# Editing a nanobody against a CFA20 domain

The target was a CFA20 domain-containing protein from Protostomia.

Target sequence: MLNHAMIRSEMFRNTFQSGFLSVLFSVGTKPLQLWDKKVRNGHIKRITDSDIQSLVLELLGNNVSTTYISCPADPRKSLGIKLPFLVLIVKNLKKYFTFEIQILDDAGIKRRFRASNYQSTTRVKPFICTMPLRLDENWNNVFFNVADFTKRAYGTNFVEVLRIQVHANCRIRRIYFCDRLYSDDELPAEFKLYLPVESNRSA

Starting nanobody, numbered sequentially: QLQLVESGGGLVQAGGSMRLSCAASGSIGFHITGWHRQAPGKQRELVAAIQNKVTDYDDSVKGRFTISRDNTKNTVYLQMNSLKVEDTAVYYCARDREFGTGYDYWGQGTQVTVSS

Folding the sequences together gives this model.
Amino acid sequence: MLNHAMIRSEMFRNTFQSGFLSVLFSVGTKPLQLWDKKVRNGHIKRITDSDIQSLVLELLGNNVSTTYISCPADPRKSLGIKLPFLVLIVKNLKKYFTFEIQILDDAGIKRRFRASNYQSTTRVKPFICTMPLRLDENWNNVFFNVADFTKRAYGTNFVEVLRIQVHANCRIRRIYFCDRLYSDDELPAEFKLYLPVESNRSA
Amino acid sequence: QLQLVESGGGLVQAGGSMRLSCAASGSIGFHITGWHRQAPGKQRELVAAIQNKVTDYDDSVKGRFTISRDNTKNTVYLQMNSLKVEDTAVYYCARDREFGTGYDYWGQGTQVTVSS
Repeated sequence: MLNHAMIRSEMFRNTFQSGFLSVLFSVGTKPLQLWDKKVRNGHIKRITDSDIQSLVLELLGNNVSTTYISCPADPRKSLGIKLPFLVLIVKNLKKYFTFEIQILDDAGIKRRFRASNYQSTTRVKPFICTMPLRLDENWNNVFFNVADFTKRAYGTNFVEVLRIQVHANCRIRRIYFCDRLYSDDELPAEFKLYLPVESNRSA
Repeated sequence: QLQLVESGGGLVQAGGSMRLSCAASGSIGFHITGWHRQAPGKQRELVAAIQNKVTDYDDSVKGRFTISRDNTKNTVYLQMNSLKVEDTAVYYCARDREFGTGYDYWGQGTQVTVSS
């Protein structure tokens, strides 16, 4: 059996990373291929969302802490993503919602950032920072600059993303990382909330 | 398999001091090692944690307890000063998962009793 310590960050660490890196897309063949899921008194399933008329992944649960998805699926592996911007395309269901990202900083410390729509203030502790998350009605693009938060909260530099975890309650269209902020005009069509309608194919 | 063995507990008067030790059978590495406690009738709670050189404490013990580690002995210590009756509990040493959240190795615990 191989030593899993440093080598376990093999998913993306040794790949070229620029532009965009998607880890979940709700329309894909296996949207949870990279993910483990846990469900208690709720569900995680793919449904059609009427507002965008497309497939989305719905996470519902009575307790946000016990219904979630986590990437990578294997708890002995890590992502190794060096792109500093996390983007979640999620629908506000007017219920409690939380997501969490774990990173490695240049002090060699694992740090967790947890954002919750029921958190009122930011709390910075040595291994976890919890913060408020404000969602508009309906569909949101949630931007999270992991590098900036690492520097502001801890005074250290972001090295890589180890794991991302998304809890109930939400609908998810896509989760991706990117190398900078992109305007709506710059964003490739496949990363937009609405998928492009195929051109008219009159024959 | 990693084993964690706590020692150093016992009876002490309020205001007194005590040092707990958690000896690991293997390298602690970059894992978070934490001291937890469980008082009678209460849930287990994290008291102090250390990852590499960085430490974190529950508010109820800040300034009174110090967590430290000795890598040459694979041992994590909890120095407890100015002990209060409220500190009475079984103290457990635990090591976190490599990635993600939670603790996957636990010691058997050591009793700390603080008398008035």

Every structure and binding outcome described here was predicted by computer, and none was measured.

## CDR3 and the basic strand around target Lys110

The first trial, E98W, replaced a CDR3 glutamate whose backbone hydrogen-bonded to target Lys110. The variant underperformed badly in silico, so the starting design remained the incumbent. No reliable pose emerged, leaving it unclear whether the lost charge or the added bulk was responsible.

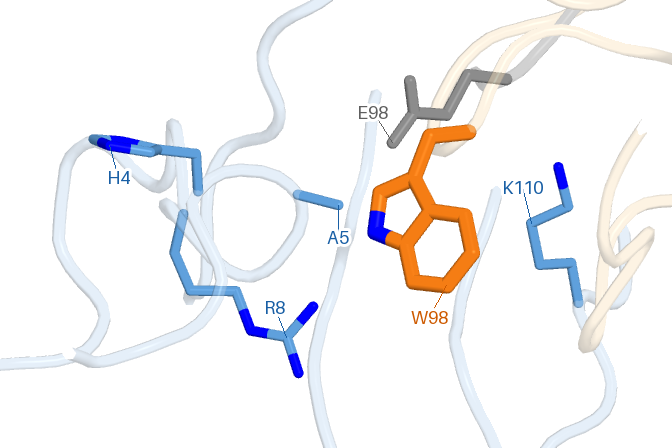
E98W with target His4, Ala5, Arg8 and Lys110, showing the old side chain in gray, the new one in orange and target residues in blue. Each close-up shows one of several predicted models, with close polar atoms joined by dashes; the discussion ignores those that don't recur across predictions.

Trial 2 made T101E, at a threonine that rested against target Arg112. Computed binding went up, and the variant became the incumbent. Glu101 kept that packing and formed salt bridges with target Arg112 and Arg114, while binder Phe30 and Phe99 gained contact with target Lys110 and Arg163, respectively. Pairing with the arginines probably outweighed repulsion from the target's nearby Glu100.

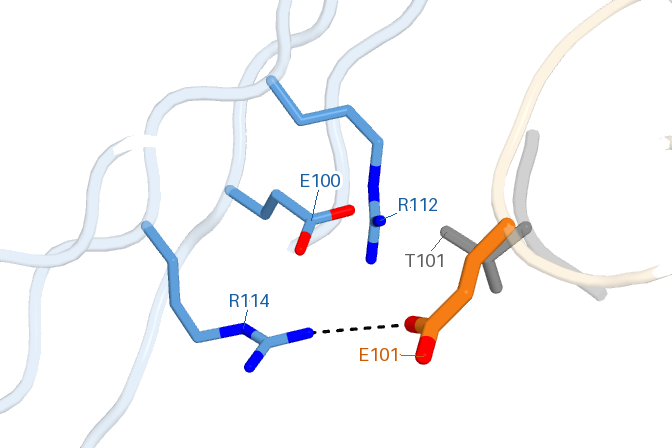
T101E beside target Glu100, Arg112 and Arg114.

## CDR2 and the tip of CDR3

Trial 3 combined N52Y/V54F/D56E/G100K. In CDR2, Asn52 grazed target Ala107 and Ile109, Val54 lay against target Ile109 and Phe127, and Asp56 paired with target Lys125 while touching Pro126 and Phe127. The backbone of binder Gly100 hydrogen-bonded to target Gln102. Together the edits were expected to hurt severely and were dropped. The variant could not be placed with confidence. Every side chain had grown, so crowding was plausible, but no single edit could be blamed.

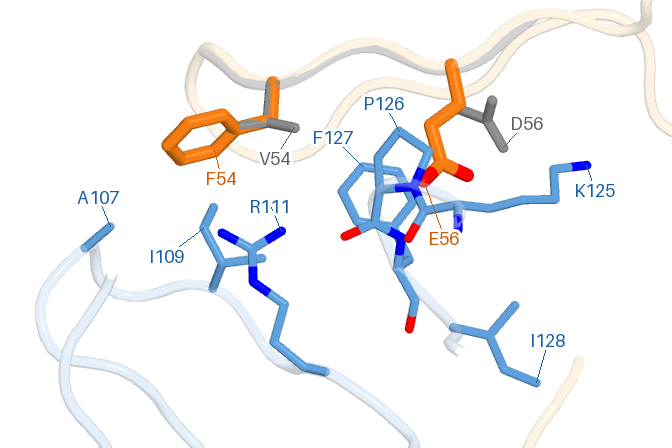
V54F/D56E overlaid on the earlier pose, with target Ile109, Lys125, Pro126 and Phe127.

Trial 4, E98W/G100I, changed the binder residues whose backbones bonded to target Lys110 and Gln102, respectively. The pair outperformed the incumbent in silico and was carried forward alongside T101E. Trp98 kept the Lys110 bond and leaned on target Arg76, while Ile100 traded its hydrogen bond for packing against target Pro75 and Arg163. Between them, the backbone of binder Phe99 gained hydrogen bonds to those same residues.

The loop seemed to have resettled against proline and the long stems of the arginines, which offer nonpolar surface. Since E98W alone had lowered computed binding, its effect apparently depended on Ile100, Glu101 or both.

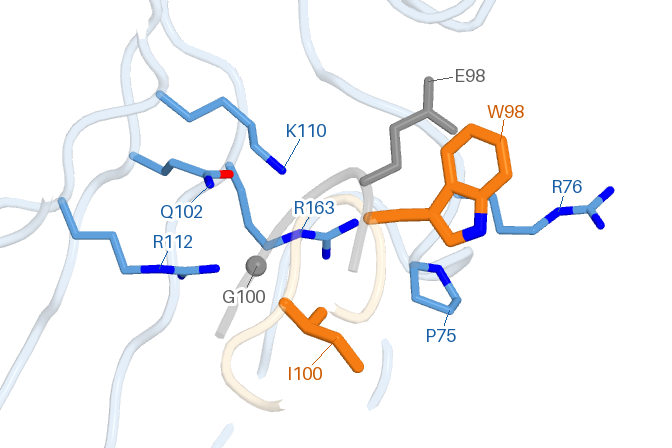
E98W/G100I among target Pro75, Arg76, Gln102, Lys110 and Arg163.

Trial 5 introduced T33V/K53D/F99G/G102D. Binder Thr33, Lys53 and Gly102 had no stable contacts, whereas Phe99, besides its backbone bonds, spread across target Arg76, Lys77, Ser78, Lys110 and Leu162. Computed binding rose sharply, and all four edits entered the incumbent.

The pose shifted. Val33 and Asp53 still had no steady partners, and binder Gly99 and Asp102 only brushed the target. Trp98 now covered target Arg76, Lys77, Ser78, Leu162 and Arg163, and Ile100 moved to target Phe127. In CDR2, Ala49 reached target Phe127, Asn52 met target Ile109, and Gln51 bonded to the backbone of target Gly108. Removing the phenyl ring may have freed its site for tryptophan, and the added negative charge may have suited this basic surface, but neither effect was isolated.

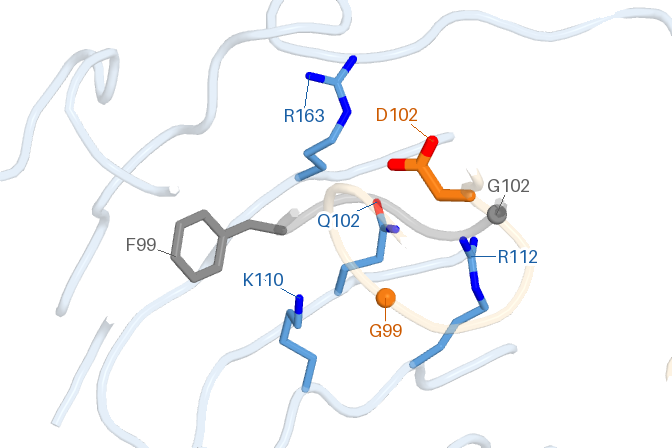
F99G/G102D with the old binder overlaid on the new pose, near target Gln102, Lys110, Arg112 and Arg163.

## Around target Phe127

Trial 6 tested I32L in CDR1, where isoleucine packed against target Phe127. Computed binding fell steeply, and Ile32 stayed. The prediction gave no dependable pose. Leucine is the same size but branches farther from the backbone, which suggested that shape mattered here beyond hydrophobicity.

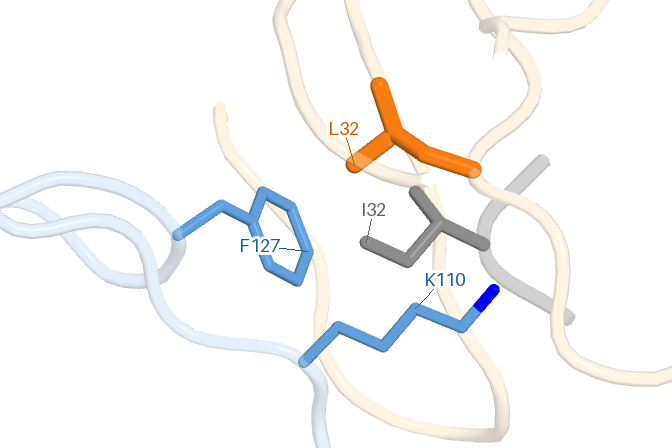
I32L next to target Lys110 and Phe127.

In trial 7, A49G/G99R, the alanine had touched target Phe127, and the glycine had skimmed target Gln102 and Lys110. This variant greatly underperformed the incumbent in silico and was set aside. Gly49 hardly reached Phe127, and Arg99 hydrogen-bonded to target Tyr68. Binder Asp56 lost its packing with target Lys125, and binder Arg97 its bond to target Pro75. Either the missing methyl group or a new cation near a basic surface could have unsettled the fit.

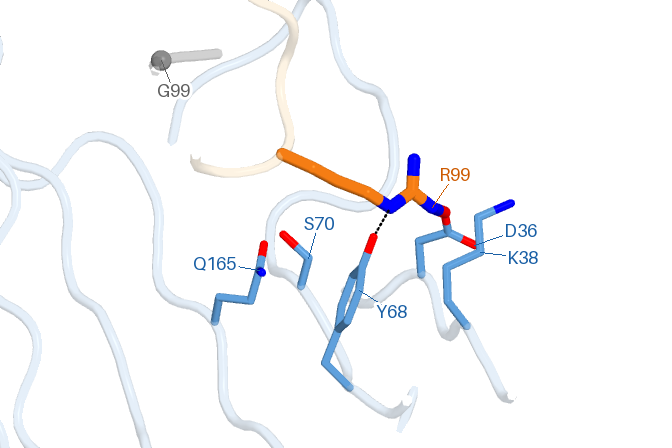
G99R with the old binder overlaid on the new pose, near target Asp36, Lys38, Tyr68, Ser70 and Gln165.

Trial 8, I32L/D102T, revisited the isoleucine on target Phe127 and replaced an aspartate at the fringe of target Gln102, Arg112 and Arg163. The edits were expected to hurt considerably, and neither was kept. Leu32 still touched Phe127, while Thr102 had no lasting contact. The bonds from binder Gln51 to target Gly108 and from binder Arg97 to target Pro75 disappeared. Given trial 6, leucine was a likely contributor, although the lost charge may also have mattered.

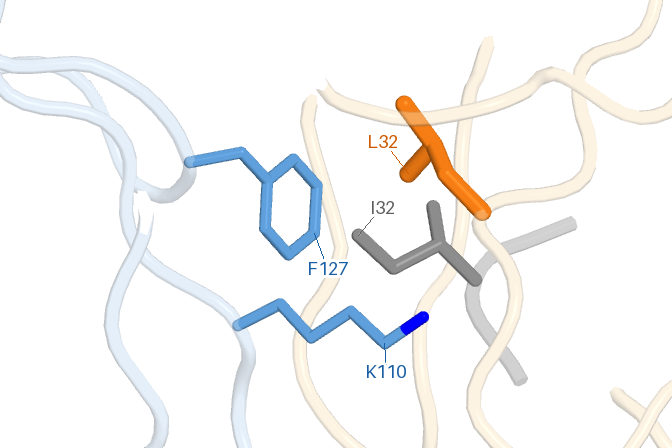
I32L in the paired variant, with target Lys110 and Phe127.

## CDR3 between target Lys110 and the Pro75 loop

Trial 9 made T55L/D96R/G99Q/I100W. Binder Thr55 lightly touched target Pro126 and Phe127, and Gly99 was similarly peripheral. Asp96 formed a salt bridge with target Lys110, and Ile100 met target Phe127 while its backbone bonded to target Arg112. Computed binding dropped far below that of the incumbent, which stood. There was no trustworthy pose to inspect, but charge reversal beside Lys110 and extra bulk beside Phe127 were both reasonable suspects.

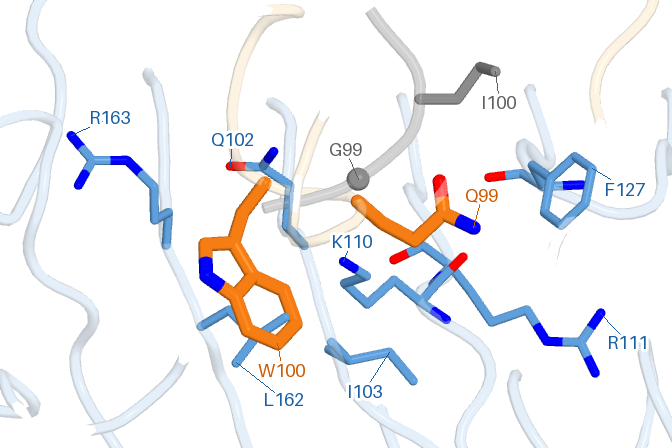
G99Q/I100W overlaid on the earlier pose, with target Gln102, Lys110, Phe127, Leu162 and Arg163.

Trial 10, I32L/D96S/W98Y/G99D, altered the binder's isoleucine on target Phe127, its aspartate on target Lys110, its tryptophan across the target's Pro75 loop, and the lightly engaged Gly99. The combination underperformed by a wide margin in silico and was discarded. Leu32 retained contact, and Asp99 gained a salt bridge to target Arg112. However, Ser96 lost Lys110, and Tyr98 packed only against target Pro75 and Arg163. The new ion pair apparently could not offset these losses together with the leucine.

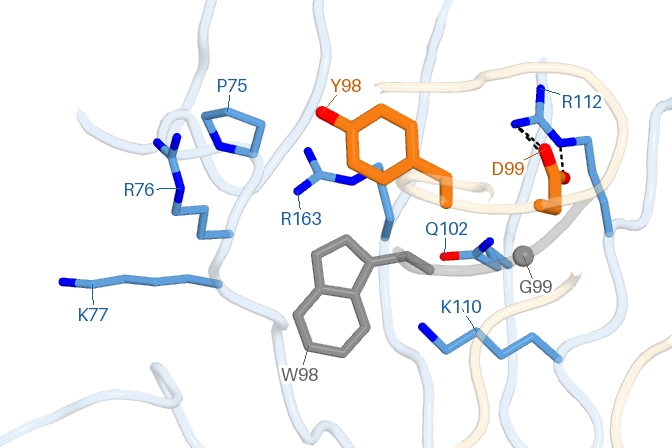
W98Y/G99D among target Pro75, Arg76, Lys77, Arg112 and Arg163.

Trial 11 was T55V/W98D. Binder Thr55 sat at the interface's edge, whereas Trp98 supplemented its broad packing with hydrogen bonds to target Pro75 and Gln102. A large fall in computed binding left the incumbent in place. The pose was too uncertain to read. Loss of the indole seemed the likelier cause, since aspartate cannot cover the same surface even among basic neighbours, but T55V was not tested separately.

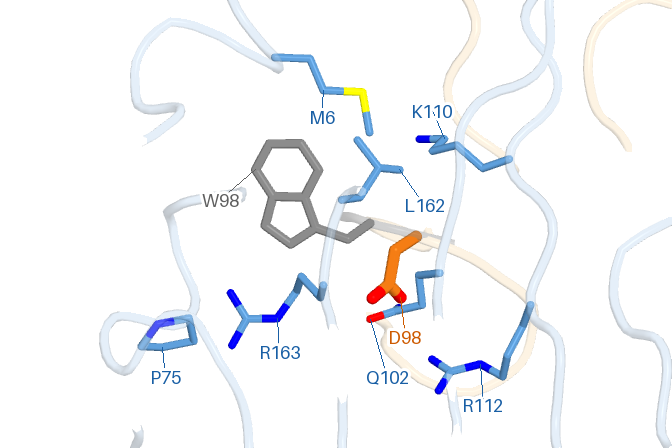
W98D overlaid on the earlier pose, with target Pro75, Gln102, Leu162 and Arg163.

## The acidic contacts and the target's Lys125–Phe127 segment

Trial 12, D56Q/D96H/E101W/D102L, replaced a set of binder acids. Asp56, Asp96 and Glu101 paired with target Lys125, Lys110 and Arg114, respectively, and Asp102 lay near target Arg112 and Arg163. The set was expected to hurt greatly and was not adopted. No convincing pose was found, plausibly because so much charge complementarity had gone at once.

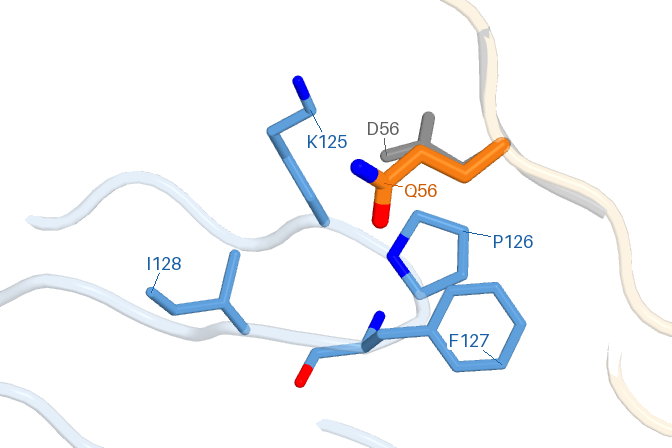
D56Q overlaid on the earlier pose, beside target Lys125, Pro126, Phe127 and Ile128.

Trial 13, A49F, enlarged the binder alanine lying against target Phe127. The variant underperformed heavily in silico, and alanine was retained. Its placement on the target was unresolved, but a phenyl ring probably would not fit where a methyl group already made contact. Trial 7 was also consistent with a preference for alanine, though glycine had come with another edit.

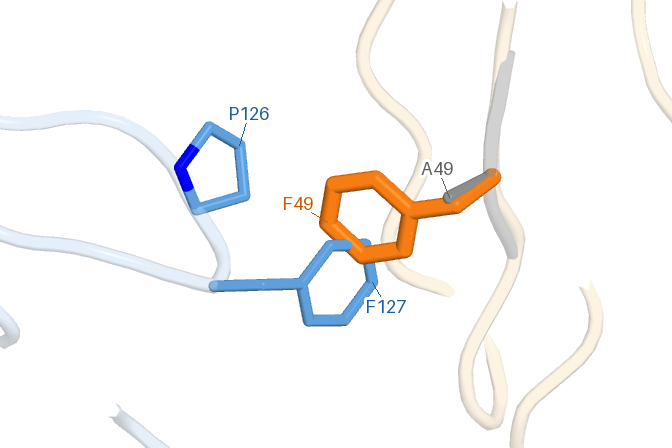
A49F overlaid on the earlier pose, beside target Pro126 and Phe127.

Trial 14 made D56L, at the aspartate that lay along target Lys125, Pro126 and Phe127 and paired with the lysine. Computed binding went down markedly, so Asp56 stayed. Leucine preserved the packing but lacked the salt bridge, which pointed to the carboxylate as the valuable feature.

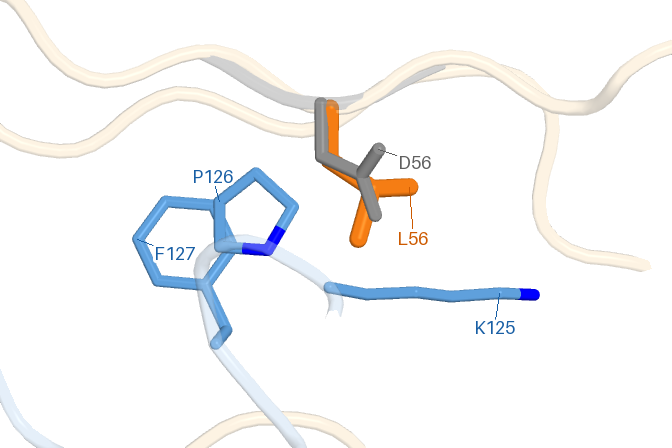
D56L against target Lys125, Pro126 and Phe127.

Trial 15, I50V, shortened a CDR2 residue that only grazed target Phe127. Computed binding was essentially unchanged, and the incumbent was kept. Valine made the same glancing contact, suggesting that the deleted carbon had contributed little.

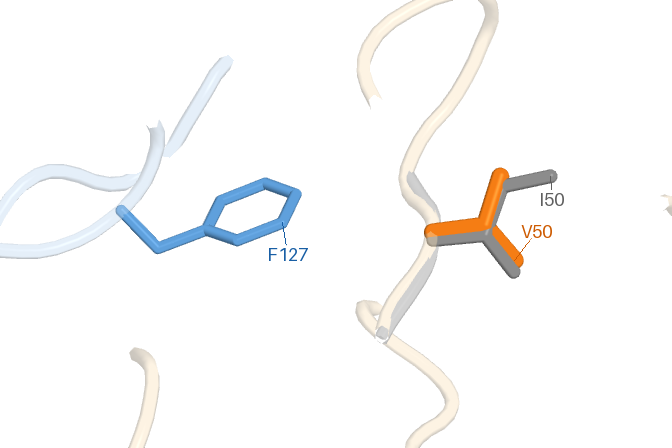
I50V near target Phe127.

## The interface as a whole

The best design came from trial 5 and carried T33V/K53D/E98W/F99G/G100I/T101E/G102D. It far outperformed the starting nanobody in silico, and its interface was predicted with confidence.

Final sequence: QLQLVESGGGLVQAGGSMRLSCAASGSIGFHIVGWHRQAPGKQRELVAAIQNDVTDYDDSVKGRFTISRDNTKNTVYLQMNSLKVEDTAVYYCARDRWGIEDYDYWGQGTQVTVSS

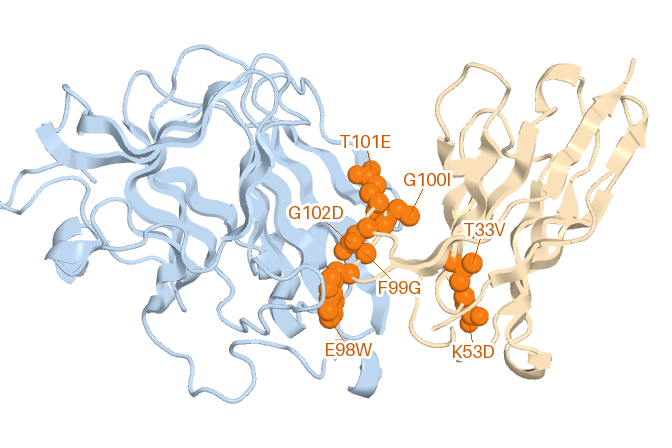
The final complex, with the target in pale blue, the binder in pale orange and side chains changed from the start as orange spheres.

The predictions favored closely fitted aliphatic side chains around target Phe127, supplied by binder Ile32, Ala49, Val54 and Ile100, with Gln51 hydrogen-bonding to the target backbone nearby. In CDR3 they favored a broad aromatic, Trp98, against the target's Arg76–Ser78 stretch, Leu162 and Arg163, in a loop that also held Gly99 and Ile100. They also favored acids facing the target's basic residues: binder Asp56 at Lys125, Glu101 at Arg114 and, on less direct evidence, Asp96 at Lys110. Framework Asp59 paired with target Arg123 but was never varied.

The predictions argued against leucine at binder position 32, bulk at 49 and loss of charge at 56. From combined edits only, they also disfavored replacing Asp96 or shrinking Trp98. Extra acids were no apparent substitute for packing, since the favored design matched both the charge and the shape of this surface.